Target: phosphoribosylamine--glycine ligase, with the sequence MGLIVVGPDDPLADGIVDAFDVTGIPVFGPRKNAAEIEGSKTFMKDLLQKYSIPTATYAKFDNYEDALAYLRQQGAPIVVKADGLAAGKGVTVARTLEEAEQALSDIMQSKVFGDAGSRVVIEEFMEGQEMSILAFVDGETVKPMSAAQDHKPAYDGDLGPNTGGMGTYSPLPHIPSSIIDEAIETIIKPTAKAMVAEGRPFRGVLFAGLMITPDGRPKTIEFNARFGDPEAQVVLPRLKTDLLEVFLAAVDGTLAELELEWSDEAAVCVILASGGYPASYPKGIAISGLEDEQDGTVVFHAGTARDADGTWRTNGGRVLGVVGLGPDIASARDKAYERAAGITFEGKQNRTDIALKALL

Starting minibinder: MEELVKFIIEKMKKEGPDIVIIHDDDEDGIAIAYILFDLLNEYDDKYKKENNIYIFNTKDINDDIPKIFKELLDKER

This is the structural model for those sequences.
């Protein structure tokens, strides 16, 4: 009997796990009602508020005029979010009231996200630095993975438009372990327990997107119900415990009996992107240097395709994740960039400052 | 979705893979499938065999991704 592992968010939200569960085949991933923690921002915010789990203050609306009145009462800066899955595009951090009103109109009047925008969440703006903590979860049992940080802006210095992530690293030596522990104990564990209390036991990877506010307290930005990219690229290579054993334990409800072992090495992932990403970019650009292996590195494919003649070519915005491993962030970073320099394609774009904030 | 699930179940009953990874066409989906395949496609000392891994693309259920990923990993090992 095989194990099924579901990766993507849309099938989880649509109930693919439920469809497999009736067969008795082991399935790693949340059922539909648990995947709603990612699939509905109103559900997530309501859950967190009900169980007093730290998150931004918010209001929810299914009526455009009520939402607009609230925006005008609150003023900018403010965050406007479509309720449902919108391929990561349904969130606007509005610096002005005009931006906030435009975002609301796009979601609820123009319906640019369809049914995902039938409701909106409007949240207070939060300042601080972001942190990601993924966890393996079966019901109330939470086994946290090593914390990671992403670089969402396209360009060095955290400039330019947000992307799906230009690079990650783990561990986070500049973040006190007490803050990571606080996030686990006040956000991740209570959320898993709250889901059980609601009759929606979670099974799979619970991915907490967190804000560390200026006073040093973690608050929830969002949850995803699956692995993240490029967070997985720096967390999973550091896991010593057999990943299949972890998946099977989660499916069997025996995750509590398993202790995760982690490498002491650091990991840094540099994303190589198509020129022009996250705006327009060409596809089909030949990639060189993929066969030049280097100790202490791993190259993960993403937006690539292989030609009939065996040539690798670009096929997406984020093309490759180049991971360096080393005894500390500085060493891992150096290896990642050395390997990345050996990979070439026309228009190749990558940040040169991935993980620098961990070194200062 | 019912057709995808039914197809996968019939394939599993007929061919008996050890692991099935389900992904979609976007770059995030392919990246996660690649990582999972890489980490799960190891010699299993407990069972003294390599895992037989199938990968299903939600947009093209006839895709032969496991062969392509295995060729990539063999170069790195």
């Amino acid at each position: 009997m095989g194990l099924i592992v579901v990766g993507p968010d849309d099938p989880l939200a649509d109930g693919i796990v439920d469809a497999f569960d009736v067969t008795g085949i082991p399935v790693f991933g949340p059922r539909k009602n648990a995947a709603e923690i990612e699939g509905s921002k109103t559900f997530m915010k309501d859950l967190l508020q009900k169980y007093s789990i730290p998150t931004a203050t918010y209001a929810k609306f299914d009526n455009y005029e009520d939402a607009l009145a609230y925006l005008r009462q609150q003023g900018a800066p403010i965050v406007v979010k479509a309720d449902g899955l919108a391929a990561g595009k349904g969130v606007t951090v509005a610096r002005t009231l005009e931006e906030a009103e435009q975002a609301l109109s796009d979601i609820m009047q123009s319906k640019v996200f369809g049914d995902a925008g039938s409701r909106v969440v409007i949240e207070e703006f939060m300042e601080g630095q972001e942190m990601s903590i993924l966890a393996f979860v079966d019901g109330e049992t939470v086994k946290p993975m090593s914390a990671a940080q992403d670089h969402k802006p396209a360009y060095d210095g955290d400039l330019g438009p947000n992307t799906g992530g230009m690079g990650t690293y783990s561990p986070l030596p500049h973040i006190p372990s007490s803050i990571i522990d606080e996030a686990i104990e006040t956000i991740i564990k209570p959320t898993a327990k709250a889901m059980v209390a609601e009759g929606r036991p979670f099974r799979g990877v619970l991915f907490a997107g967190l804000m560390i506010t200026p006073d040093g307290r973690p608050k929830t930005i969002e949850f995803n119900a699956r692995f993240g990219d490029p967070e997985a690229q720096v967390v999973l290579p550091r896991l010593k415990t057999d990943l299949l054993e972890v998946f099977l334990a989660a499916v069997d409800g025996t995750l509590a009996e398993l202790e995760l072992e982690w490498s002491d090495e650091a990991a840094v992932c540099v994303i190589l992107a198509s020129g022009g990403y996250p705006a327009s970019y060409p596809k089909g650009i030949a990639i060189s240097g993929l066969e030049d292996e280097q100790d202490g590195t791993v190259v993960f494919h993403a937006g690539t395709a292989r030609d009939a003649d065996g040539t690798w070519r670009t096929n997406g915005g984020r093309v490759l994740g180049v991971v360096g491993l080393g005894p500390d962030i500085a060493s891992a970073r150096d290896k990642a960039y050395e390997r990345a320099a050996g990979i070439t394609f026309e228009g190749k774009q990558n940040r040169t400052d991935i993980a620098l904030k961990a070194l200062l | 979705m019912e057709e995808l699930v039914k197809f996968i179940i019939e394939k599993m009953k007929k061919e008996g893979p050890d692991i099935v990874i389900i992904h979609d066409d976007d770059e995030d989906g392919i990246a996660i499938a690649y990582i999972l395949f890489d980490l799960l496609n190891e010699y299993d000392d407990k069972y003294k065999k390599e895992n037989n891994i199938y990968i299903f693309n939600t947009k093209d259920i006839n895709d032969d991704i496991p062969k392509i990923f295995k060729e990539l990993l063999d170069k790195e090992r």

All structures and outcomes here were predicted by models, and none was measured in an experiment.

## Candidate 1

With I8→W, I21→M and L72→V, predicted affinity fell far below that of the starting design, which served as the template. Binder I8 had rested on target F20, I21 had grazed target V5, and L72 had lain against target H301 and W312. The candidate could not be placed reliably, so its contacts offered no explanation, though tryptophan may have been too bulky beside F20.

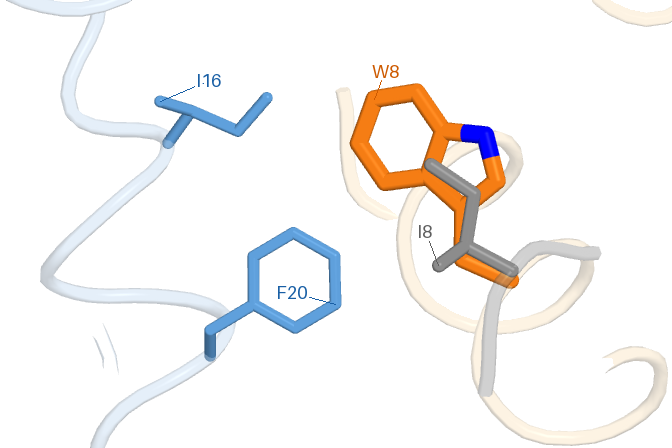
I8→W near target I16 and F20, with the old side chain in gray, the new one in orange and target residues in blue. In every panel, a dashed line is a polar contact in that particular model; some don't hold up in repeat predictions, and the text doesn't count them.

## Candidate 2

Status of I19→K, I35→N and L40→M: modelled affinity diminished sharply versus the template. Binder K19 still met target L244. Binder N35 kept target F300 and hydrogen-bonded to the A232 backbone, but gave up isoleucine's packing on A232, Q233 and L236. Binder L40 had covered target L243, L244 and F247, whereas methionine only brushed F247. Lost hydrophobic packing was a plausible cause, though no single change could be blamed.

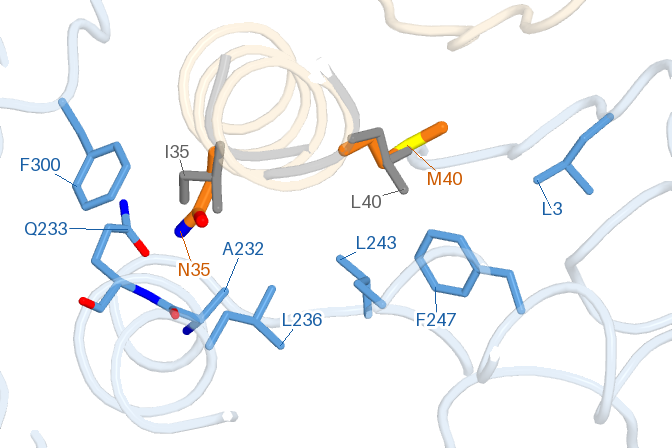
I35→N and L40→M among target A232, Q233, L236, L243, F247 and F300.

## Candidate 3

Predicted affinity for the M1→E, I21→V and I68→M variant went down. Binder M1 had lain on target D14, G15 and I16, and binder I68 on target W312; neither replacement found a stable partner. Position 21 still grazed target V5, while binder V20 lost target I4. Besides the lost packing, a glutamate near the acidic D14 may have been unfavorable.

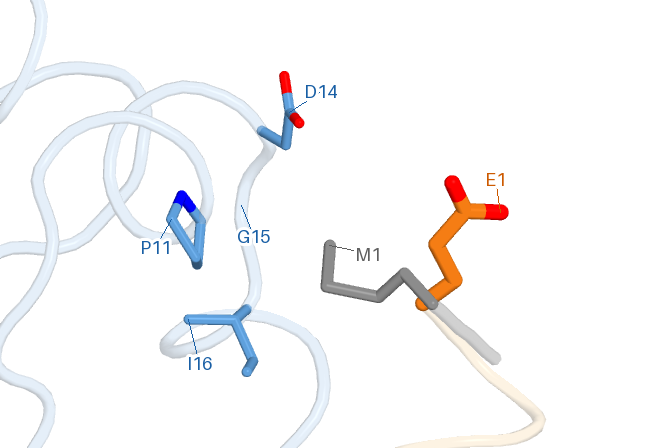
M1→E beside target D14, G15 and I16.

## Candidate 4

I35→V was tried alone; binding held about steady, per the model, and the template stayed. The shorter side chain, in the binder's second helix, no longer reached target A232 but kept Q233, L236 and F300. Packing on A232 therefore appeared dispensable.

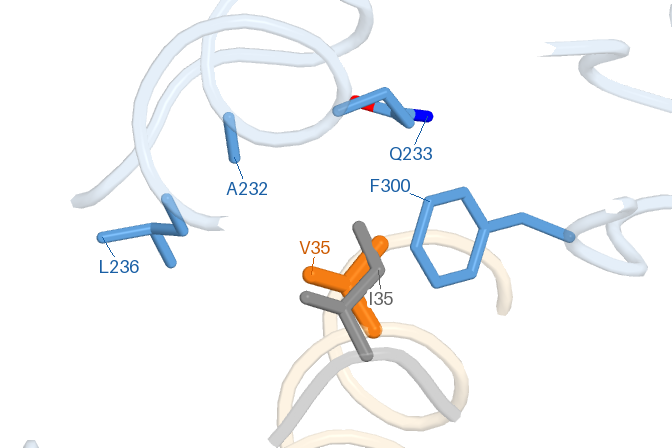
I35→V with target A232, Q233, L236 and F300.

## Candidate 5

When the binder carried D18→N, D44→E and I68→W, its computed affinity fell. Binder N18 preserved the backbone hydrogen bond to target L3, and position 44 had no lasting contact either way. In the third helix, W68 added target T304, A305 and R306 to the existing contact with W312. The contacts did not explain the decline.

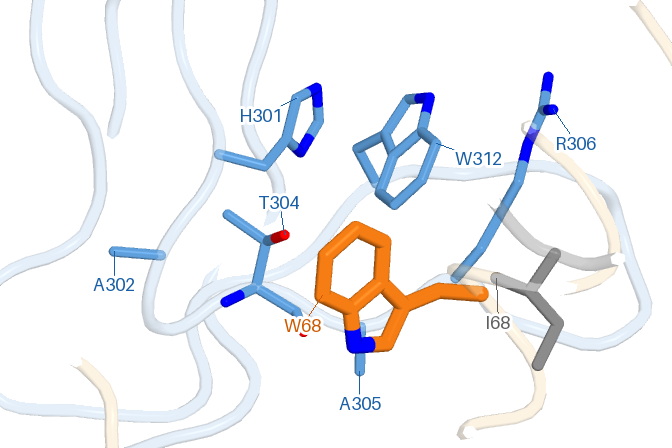
I68→W near target T304, A305, R306 and W312, with the old binder laid onto the new pose.

## Candidate 6

Status of E27→H, I35→Y and D38→Y: predicted affinity diminished versus the template. Binder E27 had formed a salt bridge with target R318 and hydrogen bonds to the G317 and R318 backbone. Histidine traded these for packing on target G303 and G316 and a bond to the N315 backbone.

Both tyrosines widened their contacts, Y35 to target P237 and Y38 to target V298, but binder I30 lost target A302 and binder L36 lost target F247. Removal of the acid or crowding by the rings could have been responsible.

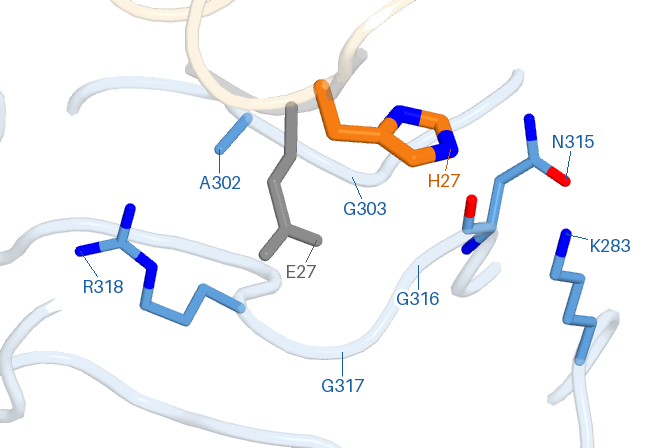
E27→H beside target G303, N315, G316, G317 and R318.

## Candidate 7

Predicted affinity for the I19→F, L36→I and L72→A variant went down. Binder F19 reached beyond target L244 to L3, V5 and F247, and binder I36 added target L243. However, the alanine lost leucine's hold on target H301 and W312, and binder L40 came off target F247. These losses may have outweighed the new packing.

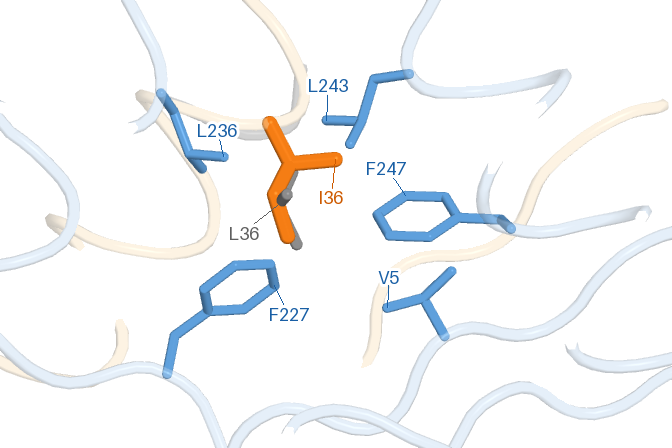
L36→I among target F227, L243 and F247.

## Candidate 8

E76→S was tried; binding rose, per the model, and this candidate became the template. Near the end of the binder's third helix, E76 had made a hydrogen bond through its backbone to target E293, which serine only skimmed. The contacts did not account for the gain, although removing a negative charge near E293 may have eased repulsion.

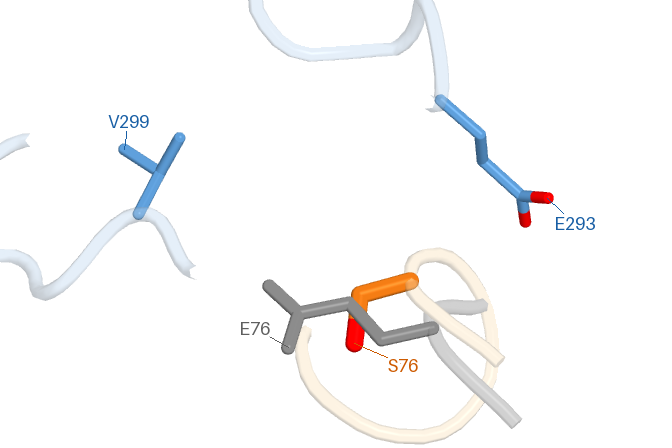
E76→S near target E293 and V299.

## Candidate 9

With I9→T, I19→V and L39→T, expected affinity held about steady, and the template was kept. Binder T9 stayed on target T23 and exchanged F20 for I25. Binder V19 made only glancing contacts, and T39 kept target L243 but not L236. Binder L36 also lost target F247. New contacts from binder I35 to target P237 and binder D38 to target F300 may have compensated.

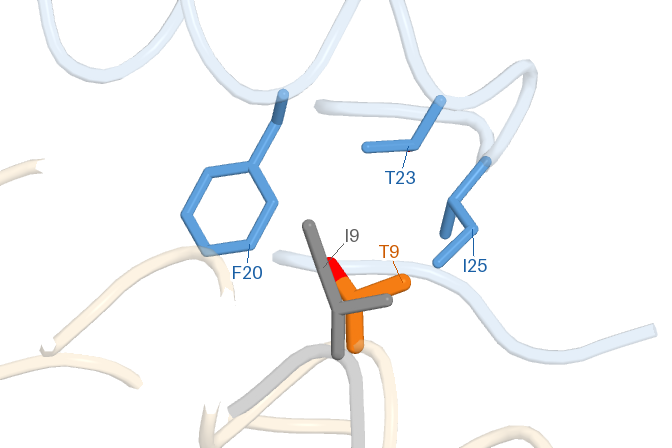
I9→T with target F20, T23 and I25.

## Candidate 10

Status of L36→I on its own: computed affinity diminished versus the template. Isoleucine met target F227 and F247 as leucine had, but binder V20 lost target I4 and binder L40 lost F247, while binder Y47 gained target L244. L40 had slipped in the same way in candidate 7, suggesting that a side chain branched close to the backbone disturbed packing along this helix.

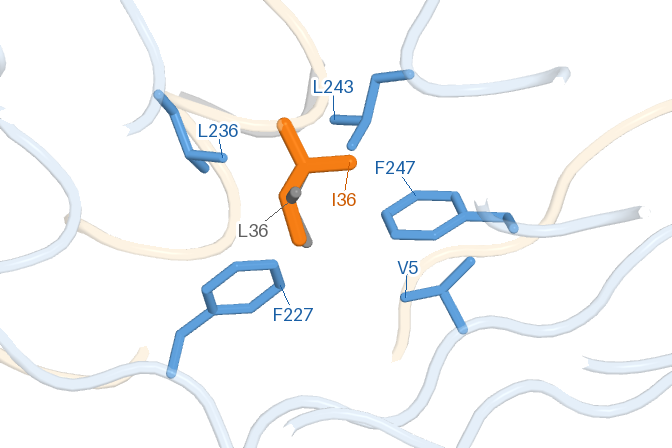
L36→I beside target V5, F227, L236, L243 and F247.

## Candidate 11

Predicted affinity for the E27→D variant stayed about the same, and the change was not kept. The shorter acid still hydrogen-bonded to the backbone of target R318, added a bond to that of G317, and leaned on G316 instead of A302. This target loop seemed to accept a carboxylate at either length.

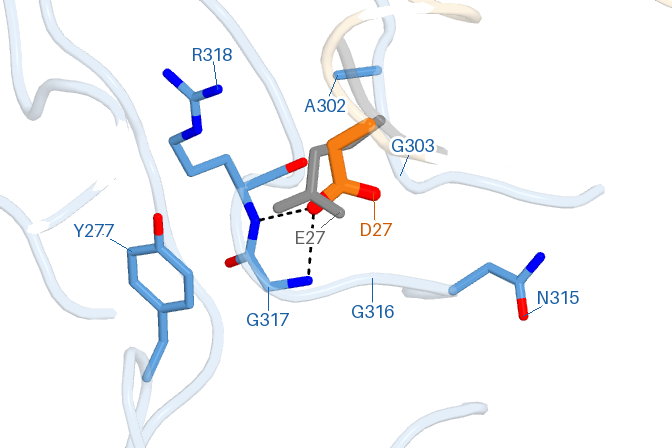
E27→D against target A302, G316, G317 and R318.

## Candidate 12

D28→E was tried; modelled binding held roughly steady, leaving the template as it was. Binder D28 had paired with target R318 while sitting close to the negative charge of target D229. Glutamate still touched D229 but formed its salt bridge with target R226. Swapping one arginine for another apparently came out even.

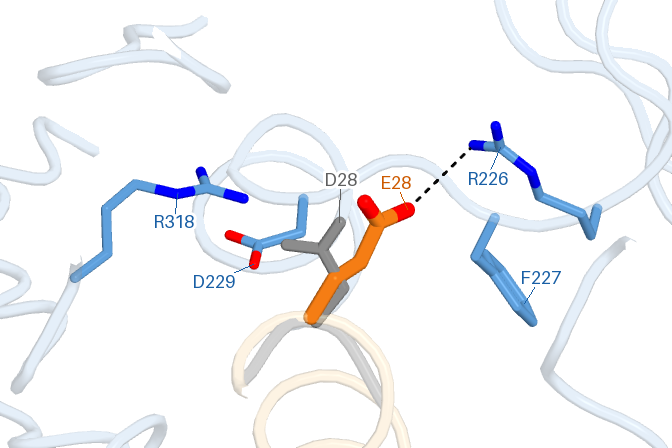
D28→E with target R226, D229 and R318.

## Candidate 13

When the binder carried D28→E, I35→T and D44→N, its predicted affinity rose, and all three changes joined E76→S in the template. This time binder E28 bridged both target R226 and R318. Binder T35 retained only target F300, and position 44 remained without a stable partner.

Nearby, binder I32 gained target G228, while binder E27 and I30 eased off target A302. The smaller residue at 35 may have let the helix settle where E28 could reach both arginines. Since D28→E alone had been neutral and the other changes were not isolated, the credit belonged to the combination.

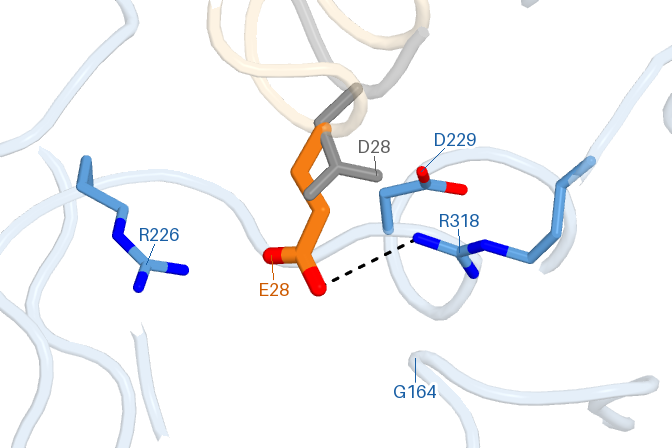
D28→E among target G164, R226, D229 and R318.

## Candidate 14

Status of I22→Q: predicted affinity diminished greatly versus the template. On the binder's first strand, I22 had nestled among target I4, V6, I16 and F20. Glutamine preserved the backbone hydrogen bonds to target V5 and G7 and picked up P8, but lost I4 and F20. A polar amide was probably costly in this hydrophobic pocket, even with the strand pairing intact.

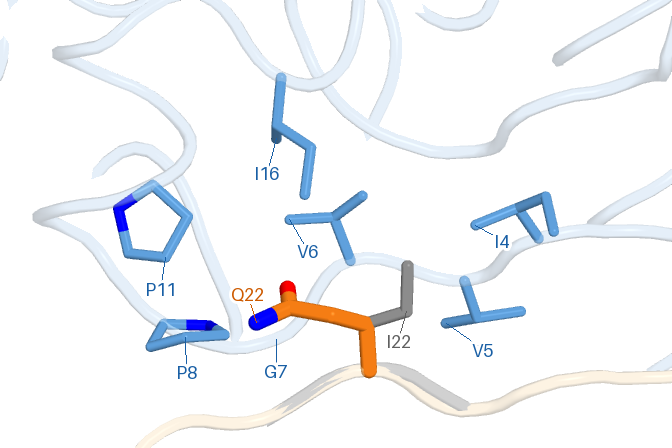
I22→Q with target I4, V5, V6, G7, P8 and I16.

## Candidate 15

Predicted affinity for the I30→T, L39→T and K75→S variant stayed about the same, so the template stood. Binder position 30 only brushed target A302 before and after, and S75 gained just a light touch on target R306. At binder position 39, threonine met target L243 where leucine had met L236 and F300. As in candidate 9, this position seemed to tolerate a smaller residue.

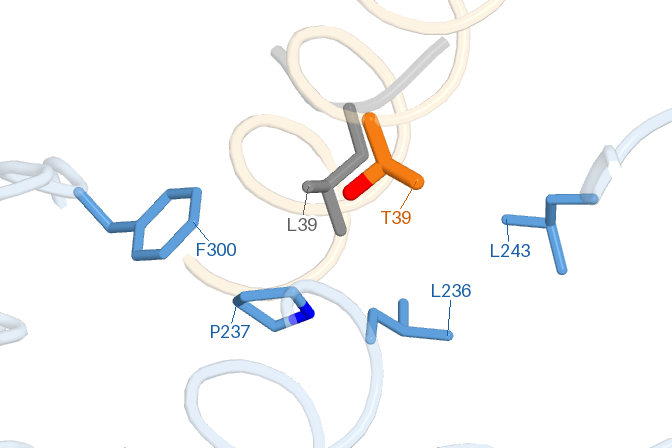
L39→T near target L236, L243 and F300.

## Final design

The best design was candidate 13, carrying D28→E, I35→T, D44→N and E76→S. It was predicted to bind far better than the start, with a confidently modelled interface.

Final sequence: MEELVKFIIEKMKKEGPDIVIIHDDDEEGIAIAYTLFDLLNEYNDKYKKENNIYIFNTKDINDDIPKIFKELLDKSR

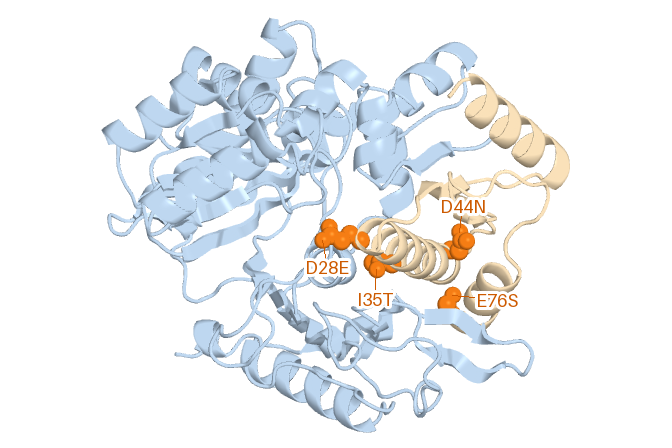
The final complex, with the target in pale blue, the binder in pale orange and side chains that differ from the start as orange spheres.

## What the target wanted

The predictions favored a binder strand paired through its backbone with target L3, V5 and G7, with a hydrophobic residue at binder position 22 filling the adjoining pocket. In the second helix, they favored leucine at 36 against target F227 and, less certainly, leucine at 40 against target L243, L244 and F247.

At the charged patch, they favored either acid at binder position 27, facing the backbone around target R318. Glutamate at 28 did best when it reached both target R226 and R318, alongside binder T35 and N44. Serine was preferred to glutamate at 76, and positions 9, 19, 30 and 39 tolerated smaller residues in combination.

The clearest changes to avoid were a polar side chain such as glutamine at 22 and isoleucine at 36. Every candidate that introduced a large aromatic residue also lost predicted affinity, even where contacts widened, although each carried other changes too.